# A nanobody against prefoldin subunit 1

The target is prefoldin subunit 1 from Plectus sambesii.

Target sequence: MSAAAAAEGVDMQLKKAFQDLQVQMIETKQRLRQGELISDAQKSQIRVAEITKQELLTLPETTPTYQAVGRMFVRRSVTESVSAQDKRMSVAQEKIASIQKHREYLEKSMKDAEGNLRDMVQSRQAR

Starting nanobody, numbered sequentially along the chain: QVQLQESGGGLVQPGGSLRLSCAASGTNIRLNIMGWYRQAPGKERELVASIYPSGVTLYAESVEGRFTISRDNVKNTLYLQMNSLKPEDTAMYYCRDLFGPSWGQGTQVTVSS

This is the structural model for those sequences.
């Protein structure tokens, strides 16, 4: 096999690898966008919970409050309702953090994969 | 749902060889960019080898010529053949879909005299 034929085969392999990466990057960017949408929804839920908590804190402790559970309402104390808002905020904050960690990983994976292929091209050209 | 289980690690002398295996379920490794990472104590995880859906393989400079990544698409299993092992290759080795959501437990490779 001639050196020219071997070089041509490696160039085709690199082209295929870039195509594979491009497909993966499109999918990954879509997953990142979905994560952003979910994170934004969680931030909105936190804002609503904060407002709800501040309104509850203006009420006498003996004020009956009601929480929707499916199609029913359950009576809760002001203290219990405030605690529920805090839990909602904490859960939402944890989900936002999880999405951010996953985003950082995916961005690093894309950068590393592009870098690895770029390095292979440069190594071949340096010869 | 996606499960990756590494095996094949162990204790080996410098210059020796090991073959790591990664059994996958819940995903088709043929369709993903798959890789082997390693993490030595006190260091960050690094990608040492990858295989693309097209069959193209890439290696870190530190292992090129010594390690070979391959796959068996029928068994849905990824392999890393490690030859001419050096003490510097001592690490926990992980297989992974490069864009997947999680890490497995890994398999320990120890190279010492």

Every structure and outcome here is computed by a predictive model, and none has been measured.

## The CDR2 and CDR3 loops

Problem: What does F99P, in the nanobody's CDR3, do to the starting design?

Solution: It is predicted to weaken binding. Phe99 lies against target Leu21, Gln24, Thr28, Ser109, Met110 and Ala113, and its backbone hydrogen-bonds to target Arg31. Proline retains only the Gln24 and Met110 contacts. Elsewhere, the framework gains contacts with target Asn116 while CDR2 loses target Leu117. The large ring probably serves as an anchor between two helical stretches of the target.

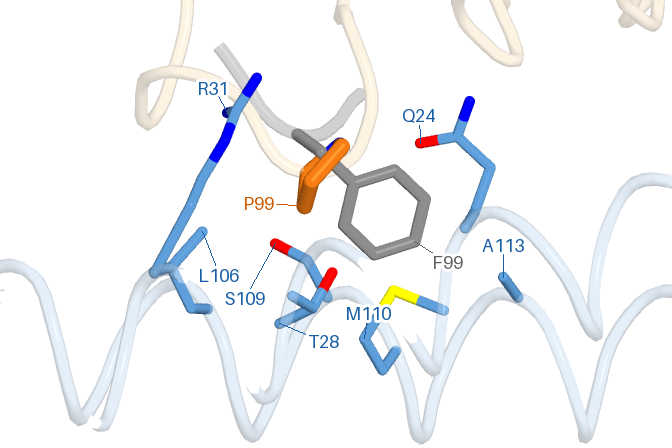
F99P, with the old side chain in gray, the new one in orange, and target residues including Gln24, Thr28 and Met110 in blue. These views use one predicted model apiece and draw its polar contacts as dashes; the description keeps to bonds found in a majority of the models.

Problem: How does an aromatic replacement next door in CDR3, L98Y, fare?

Solution: Predicted affinity is about the same, so the starting design remains the parent sequence, the one on which mutants are built. Leu98 hydrogen-bonds through its backbone to target Tyr105 and Ser109. Tyrosine trades those bonds for contact with target Ala113, while binder Tyr52 and Leu58 lose target Leu117. The new packing may offset the losses.

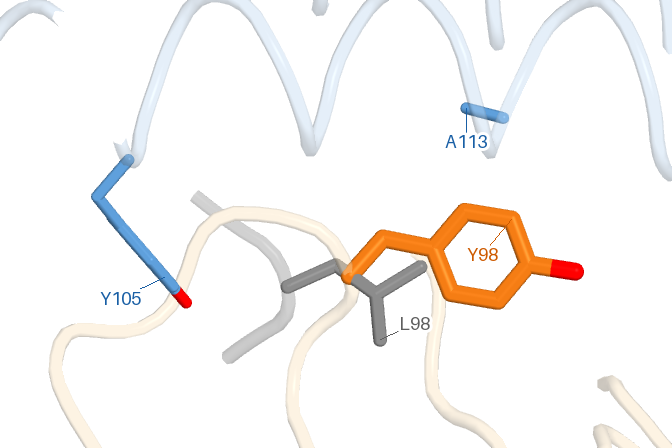
L98Y beside target Tyr105 and Ala113.

Problem: What happens when Y52R puts a positive charge into CDR2?

Solution: This mutant scores far below the parent sequence. Tyr52 rests against target Ala17, Asp20 and Leu117, whereas the arginine mutant cannot be placed reliably on the target. Although arginine could in principle pair with Asp20, this partly nonpolar patch seems better suited to a ring.

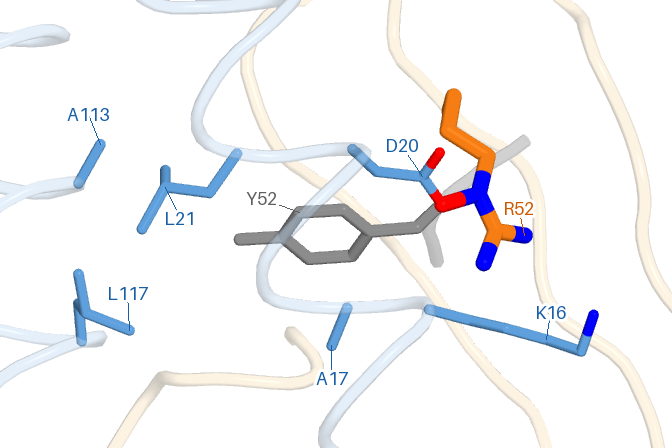
Y52R among target residues including Ala17, Asp20 and Leu117.

Problem: What is the combined effect of V56F in CDR2 and F99N in CDR3?

Solution: The predicted effect is negative. Val56 touches target Gln13 and Ala17, and Phe99 reaches nonpolar residues such as target Leu21 and Met110. The mutant has no dependable binding arrangement. Crowding at position 56 and lost hydrophobic contact at 99 are both plausible, but their effects cannot be separated.

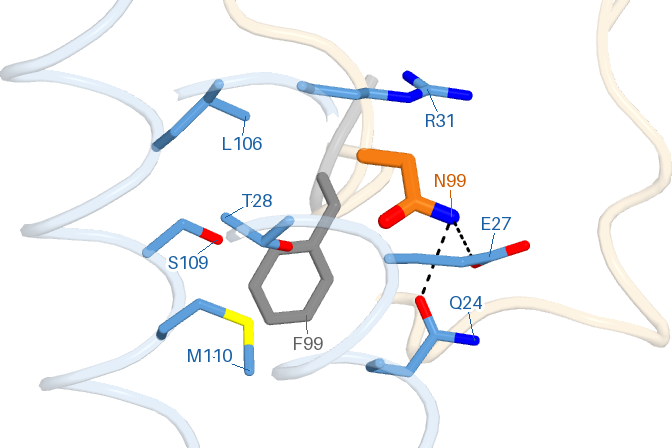
F99N near target Gln24, Thr28, Ser109 and Met110.

Problem: How does the design respond to N32L in CDR1 together with S54N in CDR2?

Solution: Predicted affinity is much lower. Asn32 only grazes target Gln24, while Ser54 sits against target Lys16 and hydrogen-bonds to target Asp20 through both backbone and side chain. The larger asparagine may not fit there, but the mutant's placement is uncertain and either replacement could be responsible.

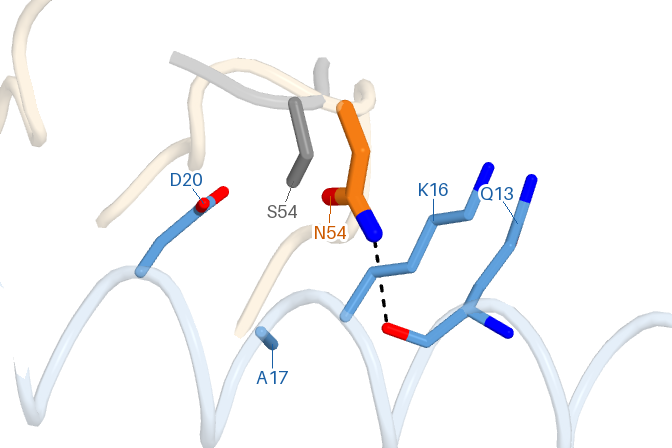
S54N with target Gln13, Lys16, Ala17 and Asp20.

Problem: What follows from P53T, which exchanges the CDR2 proline for threonine?

Solution: The replacement is predicted to impair binding. Pro53 leans on target Asp20, and threonine instead forms backbone and side-chain hydrogen bonds to it. These contacts do not explain the decline. One possibility is that proline's rigidity helps hold the loop in shape.

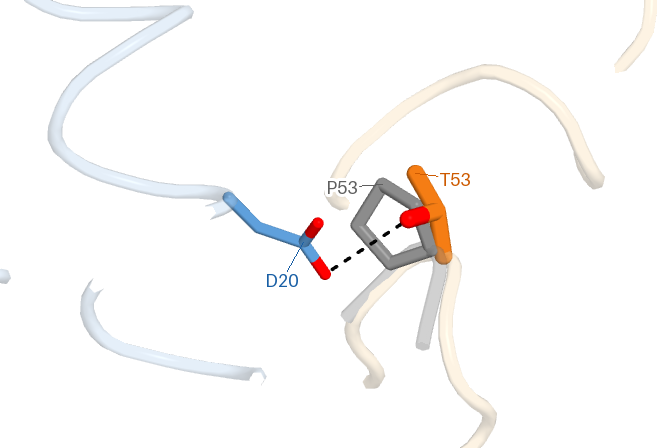
P53T next to target Asp20.

Problem: Where does a mutant with Y52D in CDR2 and L98Q in CDR3 stand?

Solution: It scores far below the parent sequence, and no trustworthy complex emerges. Aspartate removes the ring that covered target Ala17 and Leu117, and could put a negative charge near target Asp20. Glutamine might also disturb the backbone bonds from position 98 to target Tyr105 and Ser109, so the loss cannot be assigned to one replacement.

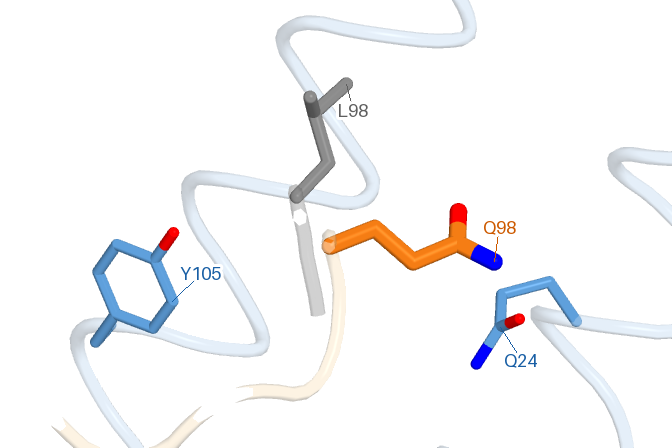
L98Q, overlaid on the earlier design's pose, with target Gln24 and Tyr105.

Problem: What comes of changing CDR3 twice, with F99T and P101L?

Solution: Together they are predicted to weaken binding. Pro101 has no consistent target partner, whereas Phe99 spans a patch running from target Leu21 to Ala113. Threonine is probably too small to cover it, although the mutant's binding position is unresolved and Leu101 may contribute.

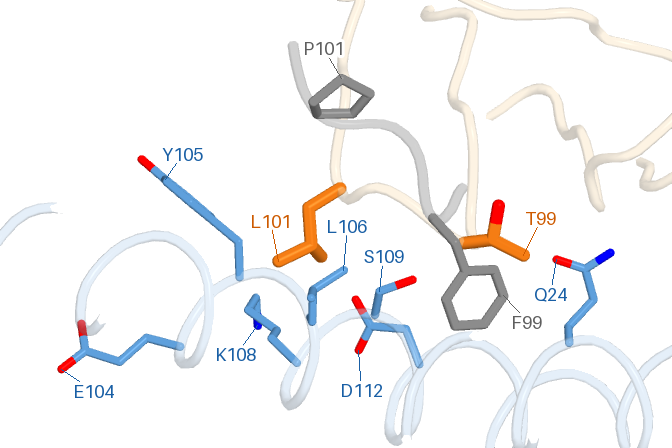
F99T and P101L with target residues including Gln24, Tyr105 and Ser109.

Problem: How does I33Y in CDR1 combine with F99L in CDR3?

Solution: The predicted effect is strongly negative, and the starting design is still the parent sequence. Ile33 and Phe99 both touch target Leu21 and Gln24. Enlarging one and shrinking the other may spoil their shared fit, but the model gives no reliable complex in which to check this.

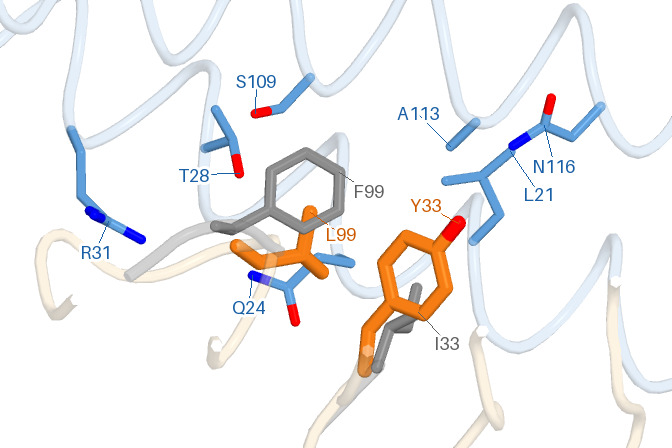
I33Y and F99L, overlaid on the earlier design's pose, near target Leu21, Gln24 and Thr28.

## The edges of the interface

Problem: What does L58Y, at the end of CDR2, do?

Solution: It is predicted to strengthen binding, and this mutant becomes the parent sequence. Leu58 contacts target Leu117 and Met120. Tyrosine keeps Met120 and lies against target Asn116 in place of Leu117. An aromatic ring with a polar hydroxyl plausibly suits a surface that presents both a methionine and an amide.

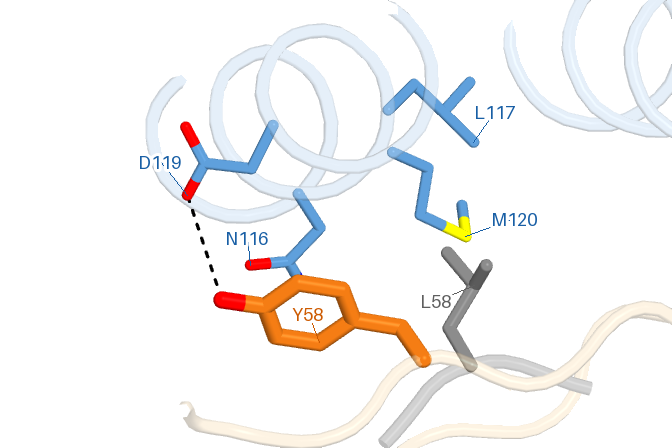
L58Y with target Asn116, Leu117, Asp119 and Met120.

Problem: With Tyr58 in place, what is the effect of N32S in CDR1 plus P101Q in CDR3?

Solution: Predicted affinity is higher, and both replacements are carried forward. Serine gives up the faint contact between Asn32 and target Gln24. Pro101 only brushed target His102, whereas glutamine hydrogen-bonds to it. That bond is a reasonable explanation, although neither replacement is tested alone.

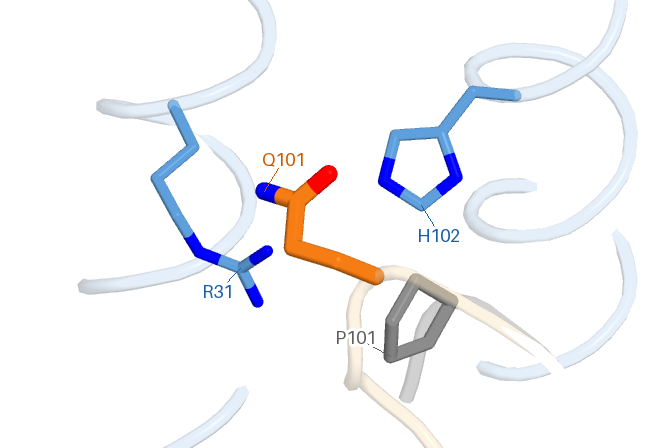
P101Q beside target Arg31 and His102.

Problem: What changes when Q101D makes this CDR3 position acidic?

Solution: Predicted binding is essentially unchanged, so Gln101 stays. Aspartate preserves the hydrogen bond to target His102 and adds a salt bridge with target Arg31. The cost of stripping water from the charged groups may cancel their attraction.

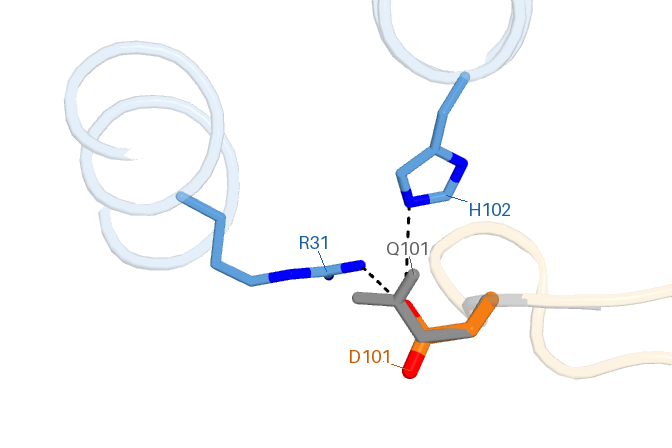
Q101D beside target Arg31 and His102.

## CDR1 and CDR2 along the target's N-terminal helix

Problem: How does S54G, which removes a CDR2 side chain, compare with the parent sequence?

Solution: It scores far lower, with no convincing placement on the target. Glycine lacks the hydroxyl that bonds to target Asp20, offers less surface to target Lys16, and makes the loop more flexible. Since the earlier mutant containing Asn54 also fared badly, the site may need both serine's small size and its polar group.

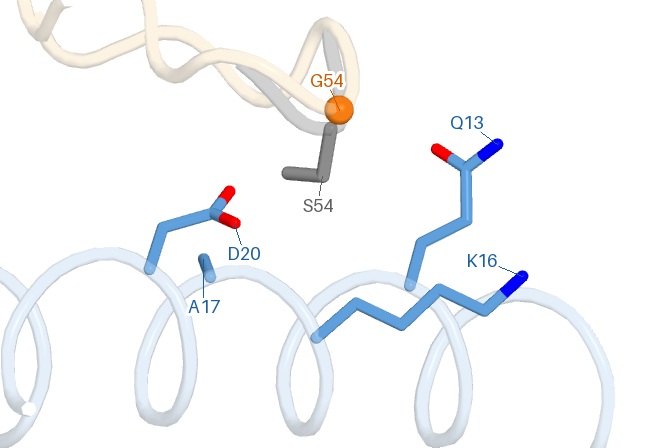
S54G, overlaid on the earlier design's pose, with target Gln13, Lys16, Ala17 and Asp20.

Problem: What happens when S32R brings a long, basic side chain into CDR1?

Solution: The replacement is predicted to improve binding and joins the parent sequence. Ser32 makes no lasting contact, but arginine reaches target Glu27 and forms a salt bridge. Binder Ile33 also gains a backbone hydrogen bond to target Gln24, and binder Phe99 picks up target Met25. These gains apparently outweigh the nearby positive charge of target Arg31.

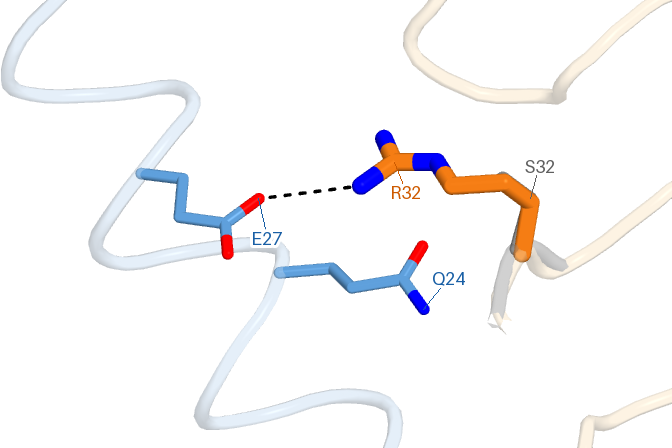
S32R with target Gln24 and Glu27.

Problem: How does a small hydrophobic residue fare in CDR2, with Y52V?

Solution: Predicted affinity is far lower. In the parent sequence Tyr52 touches target Ala17 and Leu117, and with valine the model finds no reliable way to bind. Hydrophobicity alone seems insufficient. Arginine and the mutant containing aspartate also did poorly here, which suggests that the ring's breadth and shape matter.

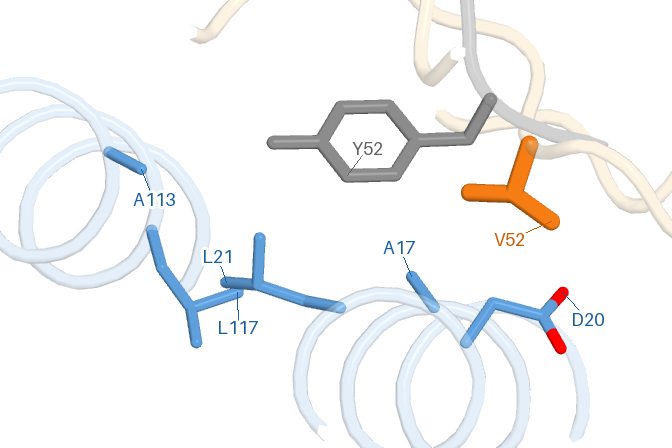
Y52V among target residues including Ala17, Leu21 and Leu117.

Problem: What does the CDR1 replacement I33Y do on its own?

Solution: It is predicted to weaken binding greatly. Tyrosine still touches target Leu21 and Gln24, and adds hydrogen bonds to the backbone of target Asp20 and Leu21. However, binder positions 31 and 33 lose their backbone bonds to Gln24, binder Arg32 loses its salt bridge with target Glu27, and framework Tyr37 loses its bond to target Tyr105. The bulkier ring probably makes its own contacts by displacing those of other residues.

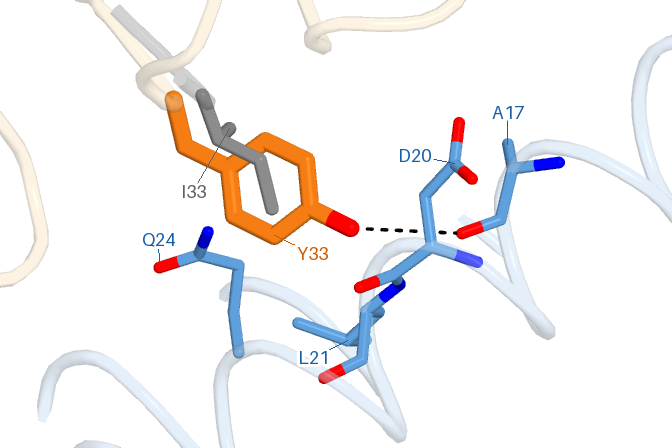
I33Y with target Ala17, Asp20, Leu21 and Gln24.

Problem: What is the result of trimming a CDR2 side chain with V56A?

Solution: The mutant scores about level with the parent sequence, which keeps Val56. Alanine holds on to target Gln13 but no longer reaches target Ala17. Binder Ser54 gains a hydrogen bond to the Gln13 backbone, while binder Phe99 loses target Met25. These small exchanges appear to balance.

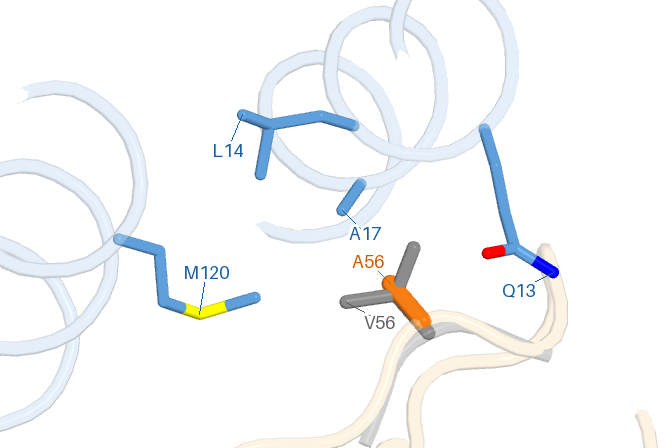
V56A with target Gln13, Leu14, Ala17 and Met120.

## Side chains in CDR3 and CDR1

Problem: How does L98E, a negative charge in CDR3, affect the design?

Solution: The predicted effect is negative. Position 98 keeps its backbone bond to target Ser109 but loses the one to target Tyr105. The binder also loses the links from Tyr37 to Tyr105, Ile33's backbone to target Gln24, and Tyr52 to target Leu117, while gaining contacts with target Asn116 and Asp20. Because tyrosine was tolerated here, glutamate's charge may be what unsettles the fit.

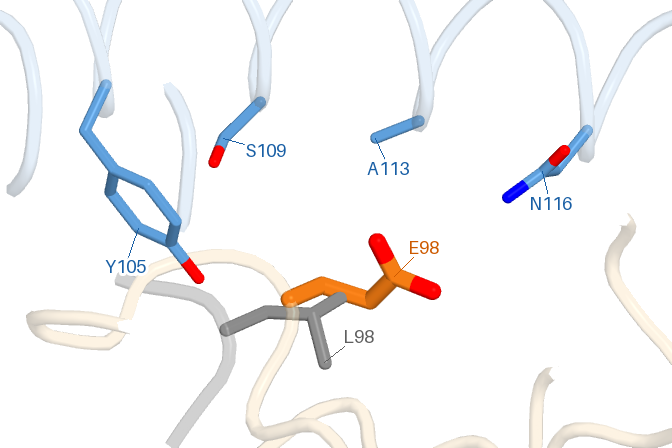
L98E with target Tyr105, Ser109, Ala113 and Asn116.

Problem: What happens when R32Y makes this CDR1 position aromatic?

Solution: The mutant scores below the parent sequence, so Arg32 is retained. Tyrosine loses the salt bridge with target Glu27 and only skims target Gln24. The two contacts that arrived with arginine, from binder Ile33 to Gln24 and binder Phe99 to target Met25, also disappear. This supports the inference that arginine helps through charge and reach more than bulk.

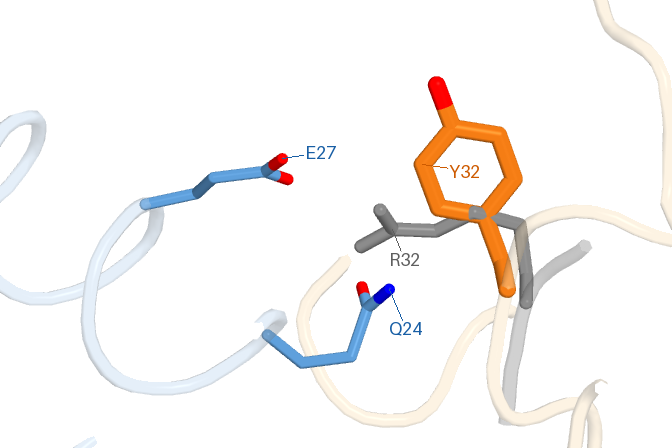
R32Y with target Gln24 and Glu27.

## The whole interface

The best design carries N32R (by way of serine), L58Y and P101Q. Its predicted affinity is much higher than that of the starting nanobody, and its interface is modelled with moderate confidence.

Final sequence: QVQLQESGGGLVQPGGSLRLSCAASGTNIRLRIMGWYRQAPGKERELVASIYPSGVTYYAESVEGRFTISRDNVKNTLYLQMNSLKPEDTAMYYCRDLFGQSWGQGTQVTVSS

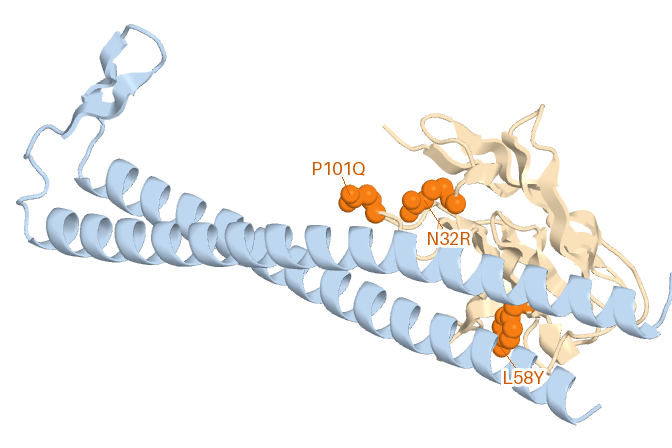
The whole final complex, with the target in pale blue, the binder in pale orange and the side chains that differ from the start as orange spheres.

The predictions favor a binder that spans the target's two helical stretches with aromatic rings. Binder Phe99 covers the patch around target Leu21, Met25, Leu106 and Met110, while binder Tyr52 bridges target Ala17 and Leu117. Beside them, the preferred residues are more compact: Ile33 against target Leu21 and Gln24, and Pro53 and Ser54 at target Asp20. Target Tyr105 is held by the backbone of binder Leu98 and by binder Tyr37, Arg96 and Trp103, three residues that were never varied.

Around this core, the predictions favor arginine at binder position 32 to meet target Glu27, and tyrosine at 58 to lie on target Met120 and hydrogen-bond to target Asn116. Position 101 probably benefits from a hydrogen-bonding partner for target His102, with glutamine and aspartate about equal. Alanine at 56 and tyrosine at 98 are tolerated.

The predictions argue against removing the rings at 52 or 99, putting a bulky ring at 33, replacing Pro53 or Ser54, or placing an acid at 98. An extra hydrogen bond or salt bridge does not by itself raise predicted affinity, so each new contact is best judged together with what happens to the rest of the interface.